Designing a nanobody against L-fucose mutarotase

The target was an L-fucose mutarotase from Acidobacteriota, an enzyme of the kind that interconverts the anomers of fucose. The site comprised two helical stretches, a nearby strand and a long loop toward the C-terminus.

Target sequence: MKKSAPKKSRVSKKNKRYCLTLDLKNDPKLIAEYKKYHEKIWPEITRSITGSGIVDLEIYLLGTRMFMIMEVNGKFSFEAKSKADESNPKVQEWEQLMWKFQQPLPQAKPGQKWMLMDRIFKLES

Starting nanobody: QVQLVESGGALVQPGGSLRLSCAASGFTTSPYSRRWYRQAPGKEREWVAGMNASFGVPSYEDSVKGRFTISRDDARNTVYLQMNSLKPEDTAVYYCNVLNEGNYWGQGTQVTVSS

Here is the predicted structure of the unmutated complex.
Amino acid sequence: MKKSAPKKSRVSKKNKRYCLTLDLKNDPKLIAEYKKYHEKIWPEITRSITGSGIVDLEIYLLGTRMFMIMEVNGKFSFEAKSKADESNPKVQEWEQLMWKFQQPLPQAKPGQKWMLMDRIFKLES
Amino acid sequence: QVQLVESGGALVQPGGSLRLSCAASGFTTSPYSRRWYRQAPGKEREWVAGMNASFGVPSYEDSVKGRFTISRDDARNTVYLQMNSLKPEDTAVYYCNVLNEGNYWGQGTQVTVSS
């Protein structure tokens, strides 16, 4: 009788975390409308996010300043997400709608919106 | 008025190179995305390359990756598409697309790859 070899476990990659920031236009009516769109986003946008290897994504707002934190798995890359978004008509429609509300930061280069933030501290053991 | 003007389309032999330009004018704010599309005769318009600023990297359709390069000159508000190792299947009208508050298209520039 042959013994089965034990299956090798795969080394899983750690998820990565990215933090980004963007402003909203300083108009209370537009801010309220933006928040309402995010109570239930279009299903096509959810599928695009999860299909890109983003496993968690939250957006926080203080005044007009937004903070996004997203957690990604090993399938994610900014290049792959950009390609998927640029070639998806429903994502492009969503992006055009979001432009109504969003305000690039003063540091943004032409055409930049969400800006990646540097991590300046991490508490480690 | 918002305008996009493509230029650089030409007849070229297979294996040749072209650089397309898209000059933008009349914008009151910076465009969010700058893209190139193409449409071959009798086919749907297809995305070729894009420069989605939120994540800061260019991206390419699989059949052009490694041959085409998108770039920009912010001072001239111009985006380029460098096309190398051109093939007959690259024959199409190439369109520039810019997205911000609106969604803007140029008139197109014809690229023909033929011996």
């Amino acid at each position: 009788m042959k013994k089965s070899a034990p299956k090798k476990s795969r080394v899983s990659k750690k998820n990565k975390r990215y933090c980004l920031t963007l402003d909203l236009k300083n108009d209370p009516k537009l801010i309220a409308e933006y928040k309402k769109y995010h109570e239930k986003i279009w299903p096509e946008i959810t599928r695009s996010i999860t299909g890109s290897g983003i496993v968690d994504l939250e957006i926080y707002l203080l005044g007009t300043r937004m903070f996004m934190i997203m957690e990604v798995n090993g399938k994610f890359s900014f290049e792959a997400k950009s390609k998927a978004d640029e070639s998806n008509p429903k994502v492009q429609e969503w992006e055009q709608l979001m432009w109504k509300f969003q305000q690039p930061l003063p540091q943004a280069k032409p055409g930049q919106k969400w800006m990646l933030m540097d991590r300046i501290f991490k508490l480690e053991s | 008025q918002v305008q996009l003007v493509e230029s650089g389309g030409a007849l070229v032999q297979p294996g040749g190179s072209l650089r397309l330009s898209c000059a933008a004018s009349g914008f009151t704010t910076s465009p969010y995305s700058r893209r190139w599309y193409r449409q071959a005769p009798g086919k749907e318009r297809e995305w070729v390359a894009g420069m989605n600023a939120s994540f800061g990297v260019p991206s390419y359709e699989d059949s052009v990756k490694g041959r085409f390069t998108i770039s920009r000159d912010d001072a001239r508000n111009t985006v380029y598409l460098q096309m190398n190792s051109l093939k007959p299947e690259d024959t199409a009208v190439y369109y520039c697309n810019v997205l911000n508050e609106g969604n803007y298209w140029g008139q197109g520039t014809q690229v023909t790859v033929s011996s």

Residues are numbered sequentially along each chain, not by an antibody scheme, and all mutations are in the nanobody. Every structure and outcome here was computed, and none was measured. Each design was built on and compared with the baseline, the best design up to that point. The first baseline was the starting nanobody, which had no reliably modelled pose.

1. Y32E+R35D+V57L was predicted to be harmful. It put two acids into CDR1 and a larger aliphatic side chain into CDR2. Neither this design nor the baseline had a dependable pose, so contacts could not explain the difference.

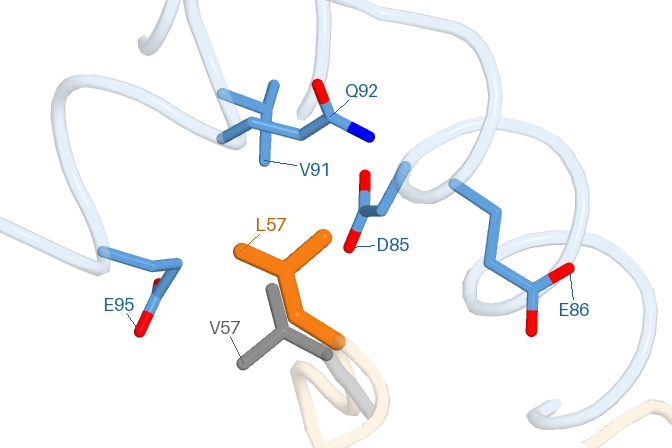
V57L near target Asp85, Glu86, Gln92 and Glu95, with the old binder laid onto the new pose, the old side chain gray, the new one orange and target residues blue. Here and below, any dashes link polar atoms that lie close in one sampled model; the description keeps to bonds found in a majority of the models.

2. F55W+N103Q was predicted to be helpful and became the baseline. A credible pose emerged, with CDR2 Trp55 packed against target Leu20, Phe78 and Lys81 and hydrogen-bonded to target Asp85. CDR3 Gln103 only grazed target Gln96. Tryptophan offers a broader ring than phenylalanine and an NH donor, making it the likelier contributor, although the mutations were not separated.

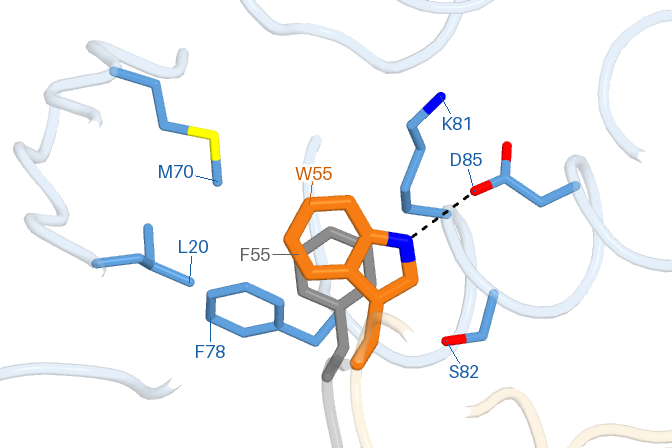
F55W among target Leu20, Phe78, Lys81 and Asp85.

3. W55F+V57F+Q103N was predicted to be harmful, and the pose became uncertain again. It undid both preceding mutations and enlarged Val57, which had rested on target Phe78. A second phenylalanine in CDR2 apparently could not make up for the reversions.

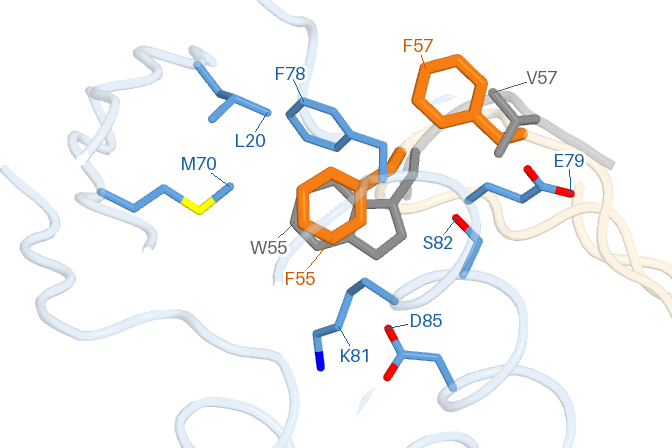
W55F and V57F near target Leu20, Phe78, Lys81 and Asp85.

4. For Y32L+G102A, the prediction was strongly harmful, with no reliable pose. In CDR1, Tyr32 had packed against target Trp99 and Pro104, ring-shaped partners that suit a flat aromatic side chain. Leucine may have fitted them poorly. Gly102 had only brushed target Gln96, but alanine could have restricted the CDR3 backbone.

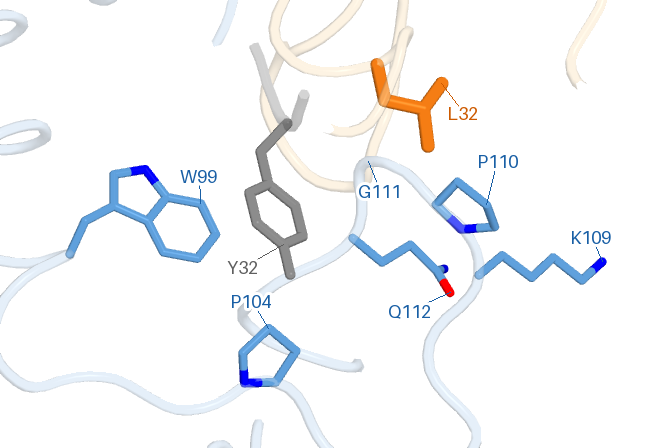
Y32L near target Trp99 and Pro104, with the variant laid onto the earlier pose.

5. R35S+N100M was predicted to be harmful and could not be placed with confidence. CDR1 Arg35 had formed a salt bridge with target Glu86 and a hydrogen bond with target Gln92, and serine lacks both its charge and its reach. Asn100 had lain only lightly against target Gln96 and Trp99, so the arginine seemed the greater loss.

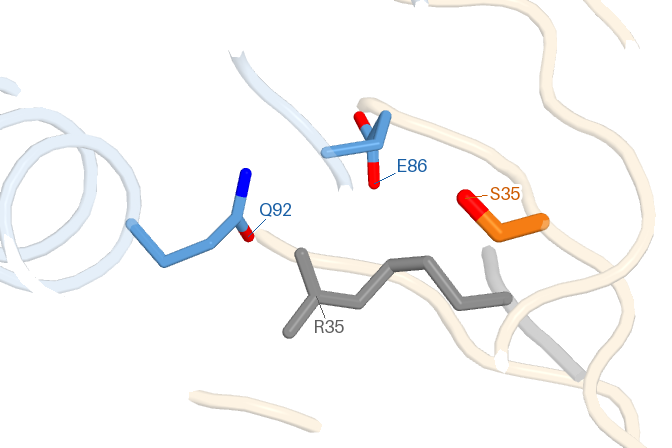
R35S with target Glu86 and Gln92.

6. A53N+E101Y+Q103N was predicted to be very harmful, leaving the pose unresolved. CDR2 Ala53 had packed on target Gly111 and made a main-chain hydrogen bond with target Lys113. Such close approach of backbones may leave little room for asparagine. The two CDR3 residues had made only marginal contact, though their replacement could also have mattered.

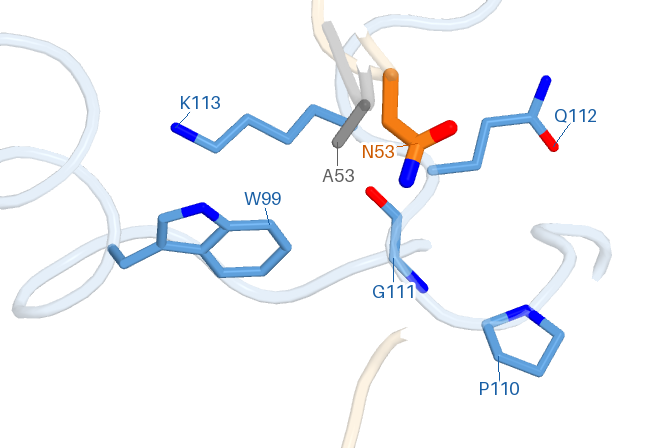
A53N near target Gly111, Gln112 and Lys113.

7. S54L+S59L also came out as strongly harmful in the prediction, without a settled pose. In CDR2, Ser54 had hydrogen-bonded to target Glu95, and Ser59 had packed on target Ser82 and Lys83. The leucines removed hydroxyls and added greasy bulk against polar partners, a plausible mismatch at either position.

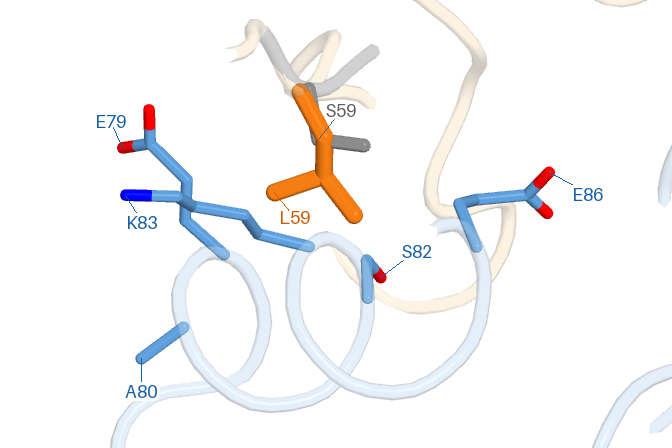
S59L near target Ser82 and Lys83, with the variant laid onto the earlier pose.

8. Y32F+E101Q, though chemically conservative, was predicted to be very harmful and gave no trustworthy pose. Phenylalanine retained the ring that had met target Trp99 and Pro104, while Glu101 had hardly touched the target. These contacts did not explain the result, but the tyrosine hydroxyl or the glutamate charge may have mattered.

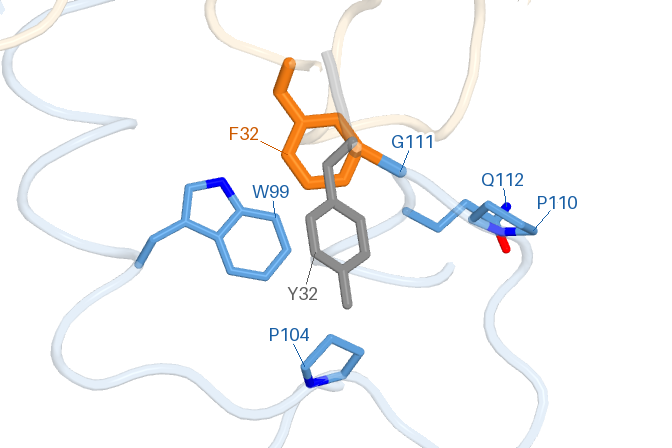
Y32F beside target Trp99 and Pro104.

9. R35T+W55D+N100Y was predicted to be severely harmful, again with an uncertain pose. Besides enlarging residue 100, it removed the arginine that paired with target Glu86 and replaced Trp55 with an acid. Aspartate would cover little of target Leu20 and Phe78 and could be repelled by target Asp85.

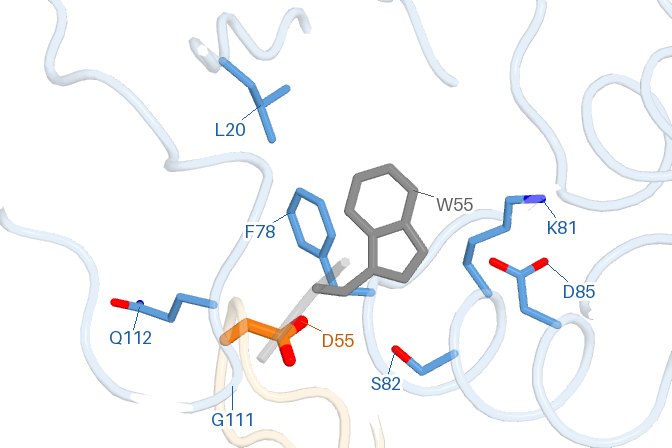
W55D near target Leu20, Phe78 and Asp85, with the variant laid onto the earlier pose.

10. The combination Y32H+A53G+S54G was predicted to be harmful and had no firm pose. Histidine offered a smaller, more polar ring to target Trp99. The glycines removed the methyl near target Gly111 and the hydroxyl that had bonded to target Glu95, and they may have loosened CDR2.

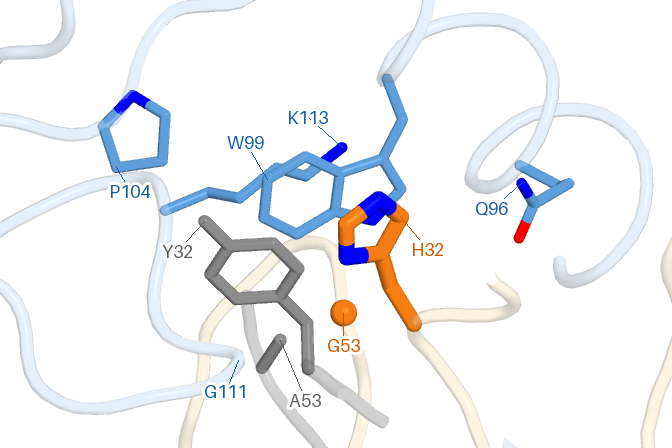
A53G and Y32H near target Trp99, Pro104, Gly111 and Lys113.

11. S54T+L99N was predicted to be harmful, and its placement was unreliable. Threonine kept a hydroxyl for target Glu95, but its branching might have disturbed the geometry. CDR3 Leu99 had packed along target Gln92 and Gln96, where asparagine would offer less nonpolar surface.

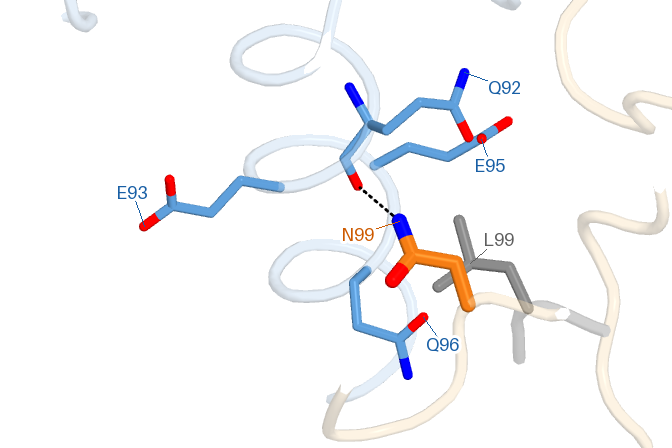
L99N with target Gln92 and Gln96.

12. P31N+N52S+N100G was predicted to be very helpful and became the baseline. In CDR1, Pro31 had made no steady contact, whereas Asn31 packed on target Pro104 and hydrogen-bonded to the backbone of target Lys109 and Gln112. Ser30 gained a main-chain bond to target Gly111, and framework Arg72 packed on target Pro110. Ser52 gave up the bond Asn52 had made to target Glu86, and Gly100 still only skimmed the target. A closer grip on the target loop probably explained the gain, though no mutation was tested alone.

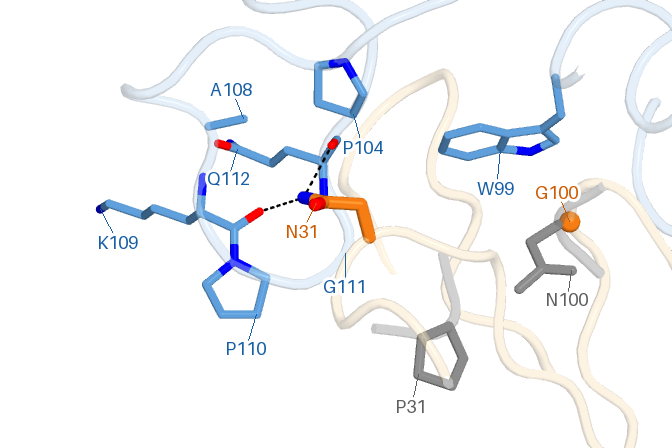
P31N and N100G near target Trp99, Pro104, Lys109 and Gln112, with the old binder laid onto the new pose.

13. S30K+Y32N+A53L was predicted to be strongly harmful. Lys30 still packed on target Pro110, but the main-chain bonds from position 30 to target Gly111 and from position 53 to target Lys113 disappeared, as did the hydrogen bonds of Asn31. Neither Asn32 nor Glu101 retained packing on target Trp99. Together, the mutations seemed to have pried the nanobody from the target loop.

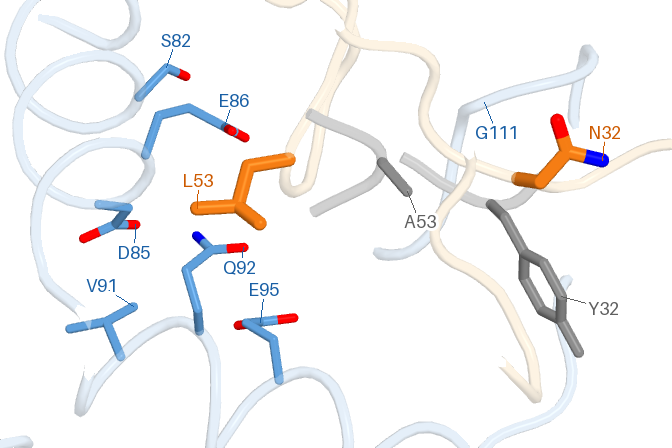
A53L and Y32N near target Glu86, Glu95 and Gly111.

14. The prediction for W55L+V57M was harmful. Trp55 had packed on target Leu20, Met70, Phe78, Lys81 and Ser82 and bonded to Asp85, whereas Leu55 packed only on target Phe78 and Leu116. Met57, like valine, touched target Phe78. CDR2 gained main-chain bonds to target Gly111, Lys113 and Trp114, but Ser54 lost its bond to target Glu95. The new bonds apparently could not compensate for a less well filled pocket.

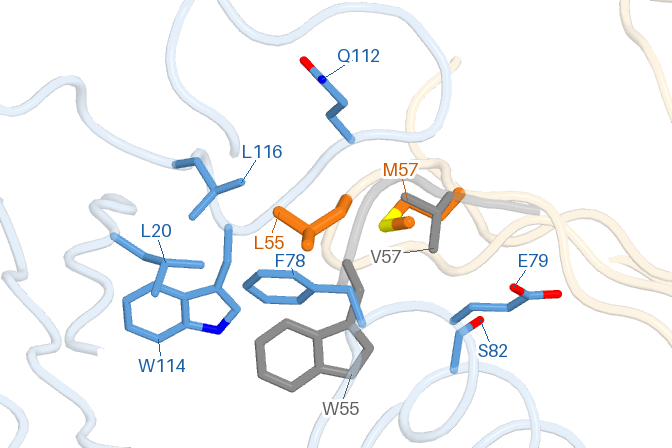
W55L and V57M near target Leu20, Phe78 and Leu116.

15. Y32L+R35H was predicted to be very harmful, with no dependable pose. It removed the aromatic partner of target Trp99 along with the arginine serving target Glu86 and Gln92. Histidine is shorter and mostly neutral, so it was unlikely to sustain the salt bridge.

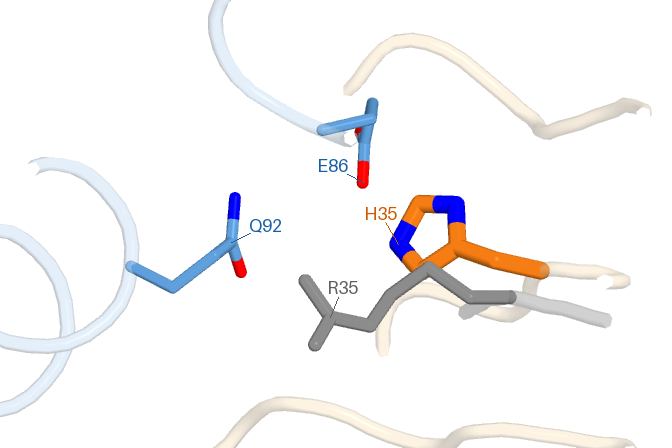
R35H with target Glu86 and Gln92.

16. Y32L+S52P+S54K was likewise predicted to be strongly harmful and left the pose in doubt. Tyr32 was again lost, and proline constrained CDR2 where serine had barely met the target. Lysine could in principle pair with target Glu95, but may have been too long for the place Ser54 occupied.

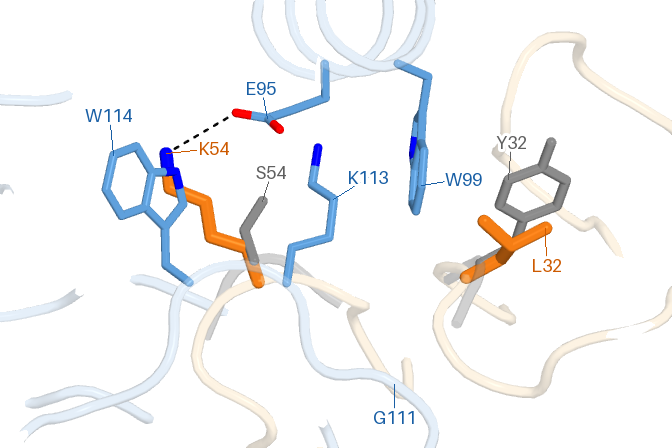
S54K and Y32L near target Glu95 and Trp99.

17. S30T+G100P was predicted to be very harmful and yielded no convincing pose. Threonine added a branch where Ser30 had met target Pro110 and Gly111. Gly100 had made little contact, but exchanging the most flexible residue for the most rigid may have distorted CDR3.

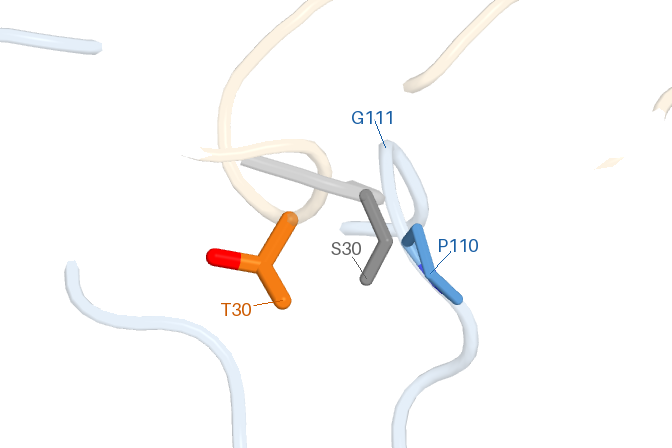
S30T beside target Pro110 and Gly111.

18. S30N+P58I was predicted to be helpful and became the baseline. Asn30 preserved the packing on target Pro110 and the main-chain bond to target Gly111. CDR2 Ile58, like proline, scarcely touched target Glu79, and Ser59 lost its packing on target Ser82. The contacts did not account for the improvement.

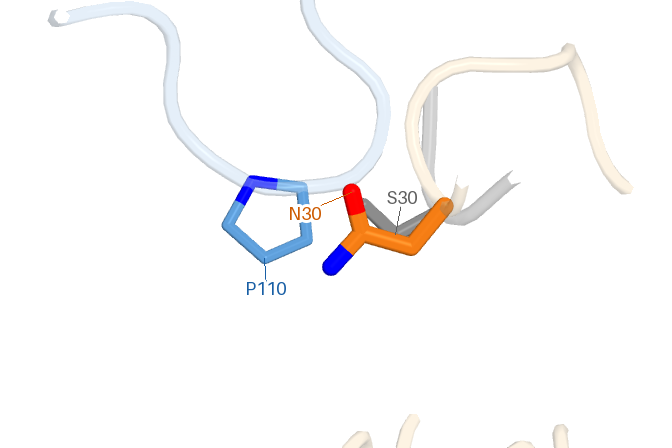
S30N beside target Pro110.

Design 18 was the best overall, carrying S30N+P31N+N52S+F55W+P58I+N100G+N103Q. It was predicted to be far better than the starting nanobody, and its interface was modelled with confidence.

Final nanobody: QVQLVESGGALVQPGGSLRLSCAASGFTTNNYSRRWYRQAPGKEREWVAGMSASWGVISYEDSVKGRFTISRDDARNTVYLQMNSLKPEDTAVYYCNVLGEGQYWGQGTQVTVSS

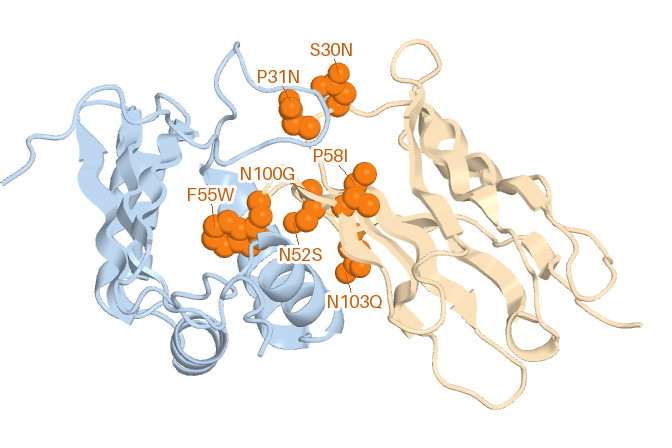
The final complex, with the target pale blue, the nanobody pale orange and the side chains that differ from the start as orange spheres.

Because mutations always came in groups, the preferences of individual positions remained inferences. The predictions favored a large aromatic at nanobody position 55, where tryptophan finally packed against target Met68, Met70, Phe78, Lys81 and Ser82, with Val57 alongside on Phe78. They also favored a close fit to the target loop: Asn31 bonding to the backbone of Lys109 and Gln112, and compact Asn30 and Ala53 pairing main chains with Gly111 and Lys113.

Along the helices, the favored arrangement had nanobody Tyr32 on target Trp99, Leu99 on target Gln96, Arg35 reaching target Glu86 and Gln92, and Ser54 offering a small hydroxyl to target Glu95. Salt bridges from nanobody Asp62, Lys65 and Glu101 to target Lys83, Glu79 and Lys25, respectively, completed the modelled interface. The predictions argued against designs that replaced Tyr32 or Arg35, shrank Trp55, altered Ala53 or Ser54, or put proline at position 52 or 100.